# Side-chain replacements in a nanobody designed against MmyR

A single cysteine, in the C-terminal tail of the target, marks one end of an otherwise largely helical binding site. The target is MmyR, a TetR-family transcriptional regulator from Streptomyces, and the binder is a 117-residue nanobody. Every structure here, and every gain, loss or neutral effect, is computed rather than measured.

Target sequence: MKQARAMRTRDQVLDAAAEEFALHGYAGTNLATVAVRTGMTKGALYGHFPSKKALADELVSQSTETWNTIGRSIAETACAPETALRALVLAVSRQMKHDIRFRAALRLAADCTMPAGGAPDLLDRIRREMAAAARDTQQQQAPYSPLATQPPDVVVHLLLTVAYGLSFAAERGAPGRSPATTDKVWELLLTALQLEDISTCHN

Starting binder: DVQLVESGGGVVQPGGSLRLSCVASGYTFGVKAWGWYRQAPGKEREKVAHIIDEDVQIYADSAKGRFTISRDESKNTVYLQMNSLRPEDTAAYYCRAFASYNSFDYWGQGTLVTVSS

Predicted complex (target, then binder):
């Protein structure tokens, strides 16, 4: 009972902090605002997390484990490297849309105001995994495909730039931006890159 | 921490359809991906389909085009719609949950699917 209540309180702090970090970044977030969101005193919040950095590091650490879990599932099932790359890209986009802690962690990983050290480099891990899948995809595509000659790092940079751009624009309340528009942007981009779900995988 | 219960198995003729369900209970907060696996008698367990969140699906070659994995988060349930069933689909079907918080995978007890005339 007390242990379960303490875990719910800790999760409430993490979710409130994630909302602030995703919206305002590291430098723009203060613990007083997080405390107000949870109905806690600042002192009670420090009982769970001794600093803003500790809180940010925990969000990045948890999101790294989320990514590891997703990556394991993709690696065990994908029948082709383009299927793996498509799944990785859509998983980043989906997690940023539906997992506030993951969205915050990616914002923090790209945030130049975030103090160095402590947390795993989530963004670098995502980049490496996508680059490996992109490289394998390009080795199997026809020489004249639109991106067959592009360096894997350029392809990954494009995909992540779009993911961040779509996530950031939605967070800042750009009028007229809708979930349907986000889905259509991905559909268009993945089709143009020939990363559609390829029906040539036989049963 | 997480308990998975499969249902929906049974006996069906070739060409028929079945819908398997996997209901999750317990601490499901950190579950990020779900899978269906199957094991025919005398064979190793093999992957069938995975789903990440609600709509990123990945299929093994044997399932693609015939099976559909889906998830209803509000019911903590994962489904496997199996169409155009063949005798080689006869197996025990297992649900798997991938949890991030303890690196532990959770398995159901299985539901039996038999495809025969």
């Amino acid at each position: 009972m007390k242990q379960a209540r303490a875990m719910r309180t800790r999760d409430q702090v993490l979710d409130a902090a994630a909302e602030e970090f995703a919206l305002h970044g590291y430098a723009g977030t203060n613990l007083a605002t997080v405390a107000v969101r949870t109905g806690m005193t600042k002192g009670a919040l420090y009982g769970h997390f001794p600093s803003k950095k500790a809180l940010a590091d925990e969000l990045v650490s948890q999101s790294t484990e989320t990514w590891n879990t997703i990556g394991r599932s993709i690696a065990e099932t994908a029948c082709a490297p383009e299927t793996a790359l498509r799944a990785l890209v859509l998983a980043v986009s989906r997690q940023m849309k539906h997992d506030i802690r993951f969205r915050a962690a990616l914002r923090l990983a790209a945030d130049c105001t975030m103090p160095a050290g402590g947390a795993p480099d989530l963004l670098d891990r995502i980049r490496r995994e996508m680059a490996a899948a992109a490289r394998d995809t390009q080795q199997q595509q026809a020489p004249y495909s639109p991106l067959a000659t592009q360096p894997p790092d350029v392809v990954v940079h494009l995909l992540l730039t779009v993911a961040y751009g779509l996530s950031f624009a939605a967070e800042r309340g750009a009028p007229g931006r809708s979930p349907a528009t986000t889905d259509k942007v991905w559909e268009l981009l993945l089709t143009a890159l020939q990363l559609e779900d390829i029906s040539t995988c036989h049963n | 921490d997480v308990q998975l219960v499969e249902s929906g198995g049974g006996v069906v003729q070739p060409g028929g359809s079945l819908r398997l369900s996997c209901v999750a209970s317990g601490y499901t907060f950190g579950v990020k991906a779900w899978g269906w696996y199957r094991q025919a008698p005398g064979k190793e367990r093999e992957k069938v389909a995975h789903i990440i969140d609600e709509d990123v699906q990945i299929y093994a070659d044997s399932a693609k085009g015939r099976f559909t994995i889906s998830r209803d988060e509000s019911k903590n349930t994962v489904y496997l719609q199996m169409n155009s069933l063949r005798p080689e689909d006869t197996a025990a079907y297992y649900c798997r949950a991938f949890a991030s918080y303890n690196s532990f995978d959770y398995w159901g007890q299985g539901t039996l699917v038999t495809v025969s005339s």

Numbering runs sequentially along each chain and follows no antibody scheme. All replacements are in the binder, and each mutant is compared with the parent sequence, the best design up to that point.

## 1. Position 27

Introduced into CDR1, leucine in place of Tyr27 is a predicted setback for binding. The tyrosine only grazes target Met7 and Asp11, yet the mutant has no reliable pose. Such light contacts do not explain the loss, and the parent is kept.

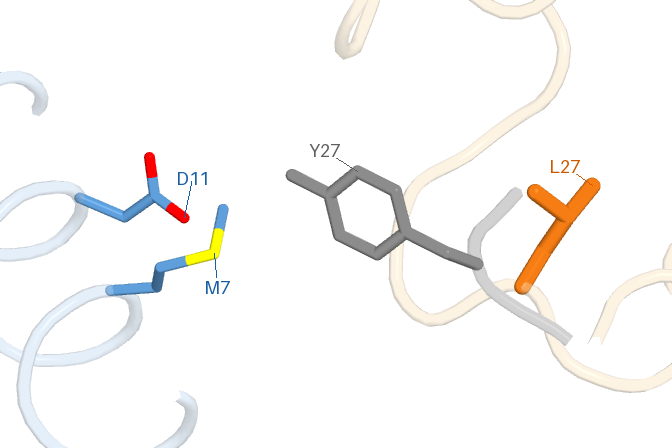
Leucine in place of Tyr27, overlaid on the parent pose near target Met7 and Asp11, with the old side chain gray, the new one orange and target residues blue. The close-ups each come from a single predicted structure, whose polar contacts are dashed; only those that persist from model to model count as bonds in the text.

## 2. Positions 52 and 100

Tryptophan in place of Ile52 (CDR2), with histidine in place of Ser100 (CDR3), is a heavy loser for predicted binding. In the parent, Ile52 rests against target Ile70 and Ile74, and Ser100 against target Glu65. The mutant cannot be placed confidently and is dropped. Either larger side chain might crowd the helix.

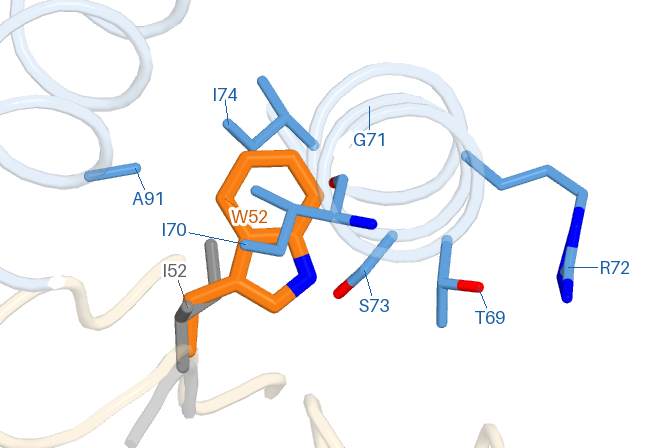
Tryptophan in place of Ile52, overlaid on the parent pose near target Ile70, Ser73 and Ile74.

## 3. Position 101

The model says glycine in place of Tyr101 (CDR3) strengthens the interface. The tyrosine has no stable contact, whereas the glycine brushes target Glu65 and neighbouring Ser100 gains a backbone hydrogen bond to target Thr69. Glycine's flexibility may let the loop settle against the helix. This mutant becomes the parent.

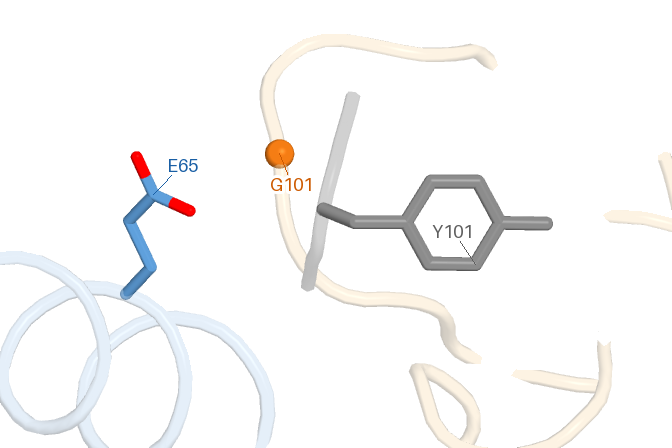
Glycine in place of Tyr101, beside target Glu65.

## 4. Positions 32 and 100

Compared with the parent, isoleucine in place of Lys32 (CDR1) plus aspartate in place of Ser100 produces looser predicted binding. Ile32 keeps the lysine's packing on target Thr66 and Thr69 and adds Ile70. Asp100 loses the serine's backbone bond to Thr69 and brings negative charge near target Glu65. Binder Asp105 also loses its salt bridge to target Arg72. Neither replacement can be blamed separately, and the pair is set aside.

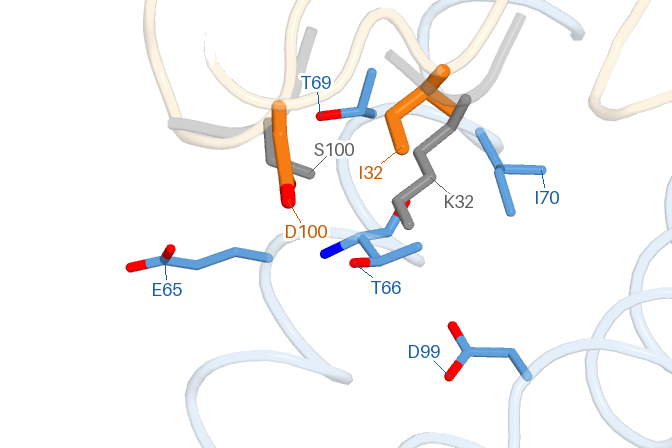
Isoleucine in place of Lys32 and aspartate in place of Ser100, with target Glu65, Thr66, Thr69 and Ile70.

## 5. Position 59

Per the model, tryptophan in place of Tyr59 (CDR2) probably boosts affinity. The tyrosine makes a backbone hydrogen bond to target Ser199, while the tryptophan pairs backbone to backbone with both Ser199 and Cys201. The ring may therefore help indirectly, by aligning the binder with the tail. Binder Phe104 also gains packing on target Arg72, although some other contacts lapse. Trp59 is carried forward.

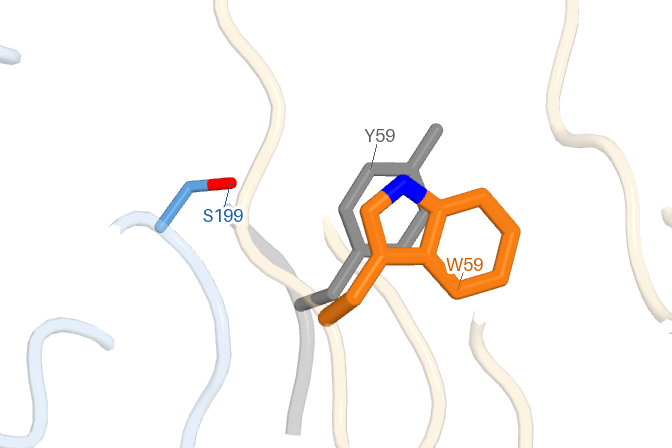
Tryptophan in place of Tyr59, beside target Ser199.

## 6. Position 55

In this binder, tryptophan in place of Asp55 (CDR2) is an expected setback for binding. The aspartate forms a salt bridge with target Arg94, whereas the tryptophan lies against target Ala78, Thr83 and Ala87. Binder Val56 loses its hold on target Ala87 and Leu90. The new packing apparently cannot repay the lost charge pair and the shifted loop, so Asp55 stays.

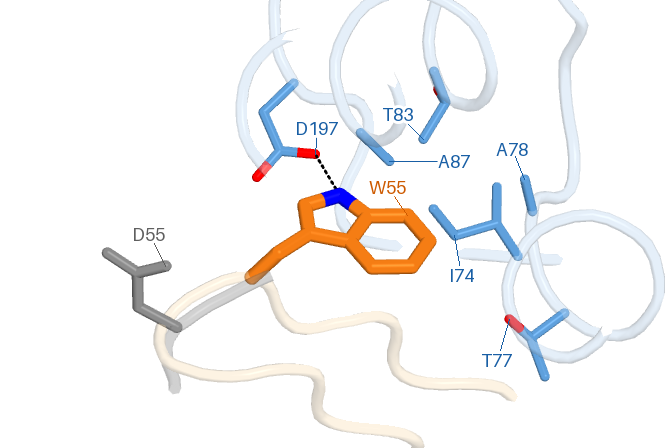
Tryptophan in place of Asp55, with the old binder overlaid on the new pose near target Ala78, Thr83 and Ala87.

## 7. Positions 56 and 100

Isoleucine in place of Val56 (CDR2), together with aspartate in place of Ser100, counts as a winner for predicted binding. The extra carbon extends the valine's contacts with target Ala87 and Leu90 to Ala91 and Arg94, plausibly filling a hydrophobic patch. Where serine makes one backbone bond to target Thr69, Asp100 hydrogen-bonds to Thr66 and Thr69, despite the nearby charge of Glu65. The same aspartate appears in the weaker mutant 4, so its effect may depend on context. Both replacements enter the parent, with neither credited alone.

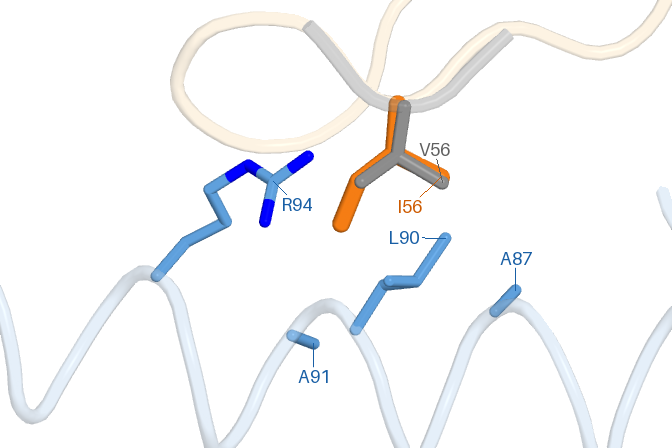
Isoleucine in place of Val56, with target Ala87, Leu90, Ala91 and Arg94.

## 8. Position 104

The model says histidine in place of Phe104 (CDR3) greatly weakens the interface. The phenyl ring lies on target Thr69 and Arg72, but the smaller, more polar histidine finds no lasting contact. Binder Asp53 and Glu54 also lose contacts with target Gln95 and His98, respectively, so the lost ring packing may be only part of the cause. The parent stands.

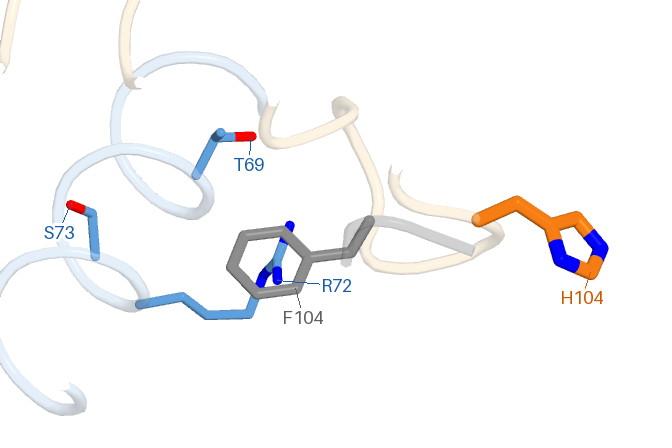
Histidine in place of Phe104, with target Thr69, Arg72 and Ser73.

## 9. Positions 52 and 98

Relative to the parent, arginine in place of Ile52 with glutamine in place of Phe98 (CDR3) produces far looser predicted binding. Ile52 normally touches target Ile74, and Phe98 covers target Ser73, Glu76 and Thr77. No dependable pose emerges, perhaps because polar groups now occupy two nonpolar packing positions. Neither replacement is kept.

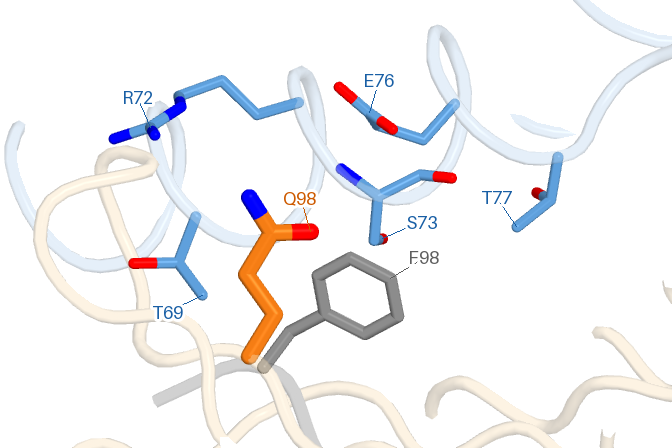
Glutamine in place of Phe98, overlaid on the parent pose near target Ser73, Glu76 and Thr77.

## 10. Positions 53 and 104

According to the model, leucine in place of Asp53 (CDR2) plus histidine in place of Phe104 probably leaves affinity about the same. Position 53 trades hydrogen bonds to target Gln95 and His98 for packing against Ile70, Ala91 and Gln95. His104 again makes no stable contact. Comparison with mutant 8 suggests that the leucine compensates, but the parent is unchanged.

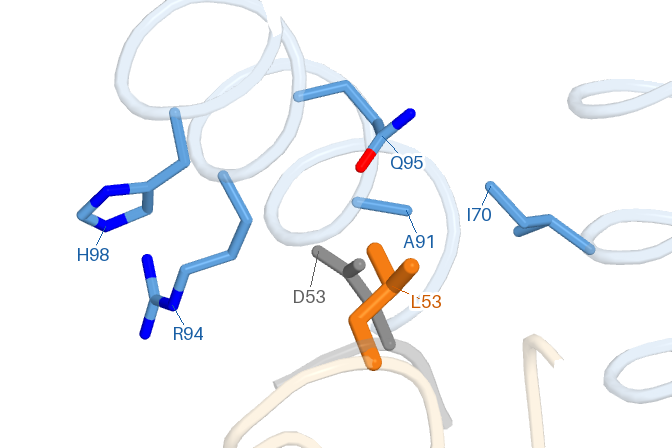
Leucine in place of Asp53, with target Ile70, Ala91, Gln95 and His98.

## 11. Positions 32 and 99

Introduced together, isoleucine in place of Lys32 and tyrosine in place of Ala99 (CDR3) are a large predicted setback for binding. Position 32 exchanges target Thr66 for Ile70, and Tyr99 only skims target Thr69, as the alanine does. Binder Asp100 loses its hydrogen bond to Thr69, suggesting a disturbed loop. Either replacement could be responsible, and both are discarded.

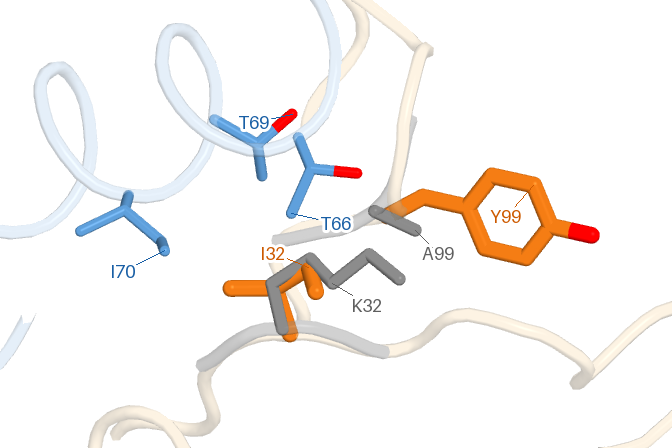
Isoleucine in place of Lys32 and tyrosine in place of Ala99, with target Thr66, Thr69 and Ile70.

## 12. Positions 32 and 104

Isoleucine in place of Lys32, paired with histidine in place of Phe104, rates as a major loser for predicted binding. Ile32 again swaps target Thr66 for Ile70, His104 gives up target Thr69 and Arg72, and binder Asp53 and Glu54 release target His98. The histidine alone gives a large drop too, so the isoleucine offers no evident rescue. The parent is retained.

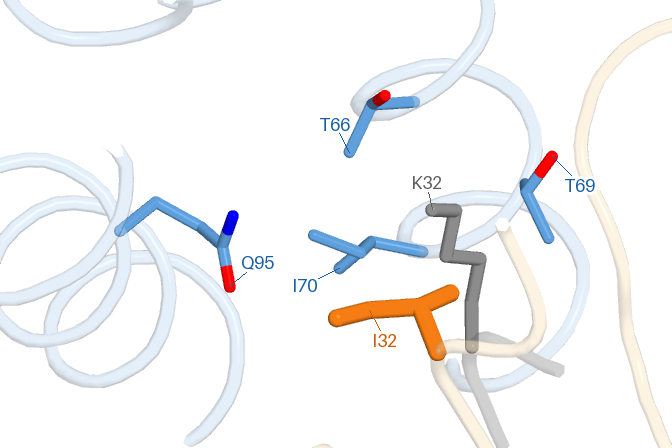
Isoleucine in place of Lys32, with target Thr66, Thr69 and Ile70.

## 13. Positions 30 and 104

The model says arginine in place of Gly30 (CDR1), with histidine in place of Phe104, leaves the interface about as strong. Position 30 has no persistent contact before or after, and His104 again loses the packing on target Thr69 and Arg72. Binder Glu46 and Glu54 gain hydrogen bonds to target Asn203 and His98, respectively, while others lapse. The contacts do not explain the contrast with mutant 8, which cautions against treating Phe104 as indispensable. The parent stays.

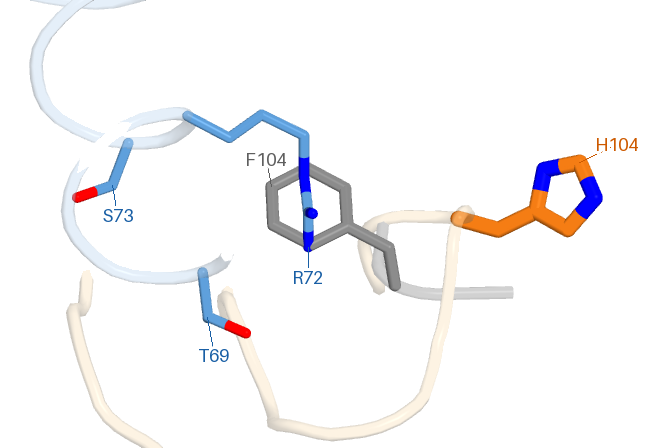
Histidine in place of Phe104, with target Thr69, Arg72 and Ser73.

## 14. Position 30

Set against the parent, arginine in place of Gly30 alone produces roughly equivalent predicted binding. Neither residue engages the target steadily, which probably accounts for the tolerance. Binder Asp105 regains its salt bridge to target Arg72 without clear benefit, and the arginine is not adopted.

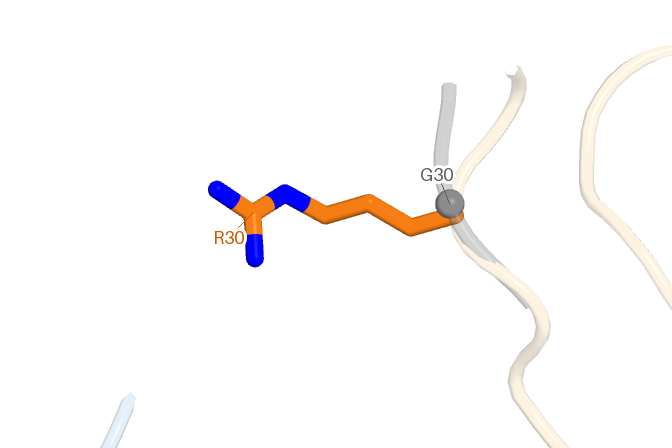
Arginine in place of Gly30, with no target residue close enough to be drawn.

## 15. Position 33

Per the model, glutamate in place of Ala33 (CDR1) probably lowers affinity sharply. The alanine just reaches target Ser73, and the mutant yields no trustworthy pose. A longer, charged side chain may lack both room and solvent so near the helix. Ala33 is kept.

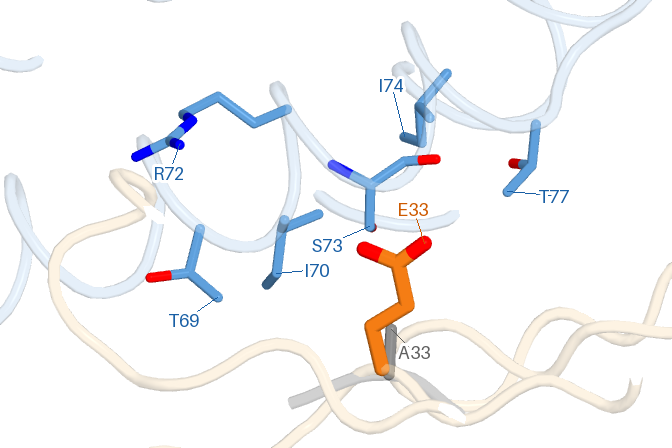
Glutamate in place of Ala33, overlaid on the parent pose near target Ile70, Ser73 and Ile74.

## What the predictions favor

The best design overall is mutant 7, which carries Ile56, Trp59, Asp100 and Gly101. It is predicted to bind far better than the starting binder, with a confidently modelled interface.

Final binder: DVQLVESGGGVVQPGGSLRLSCVASGYTFGVKAWGWYRQAPGKEREKVAHIIDEDIQIWADSAKGRFTISRDESKNTVYLQMNSLRPEDTAAYYCRAFADGNSFDYWGQGTLVTVSS

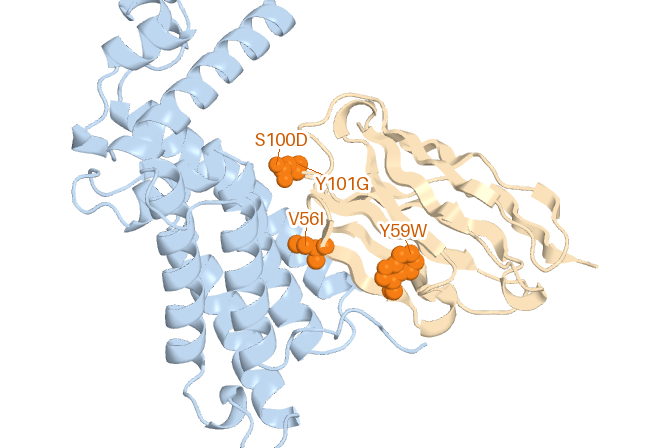
The whole final complex, with the target pale blue, the binder pale orange and side chains that differ from the start as orange spheres.

Along the target helix from Glu65 to Thr77, the predictions favor nonpolar packing by binder Ile52 and Phe98, a small residue at 33 and glycine at 101. Binder Asp100 supplies hydrogen bonds to the threonines, and binder Arg96 pairs with target Glu76. Phenylalanine is the safer choice at 104, although histidine is tolerated in some combinations.

On the helix bearing target Ala87 to His98, they favor a branched hydrophobic residue at binder position 56 and an acid at 55 to meet target Arg94. At the target's tail, they favor backbone pairing with Ser199 and Cys201 through binder Trp59 and Asp61.

The modelled losses argue against glutamate at 33, tryptophan at 55 and leucine at 27. Bulky or charged residues at 52, glutamine at 98 and isoleucine at 32 also warrant caution, though each is tested only alongside another replacement.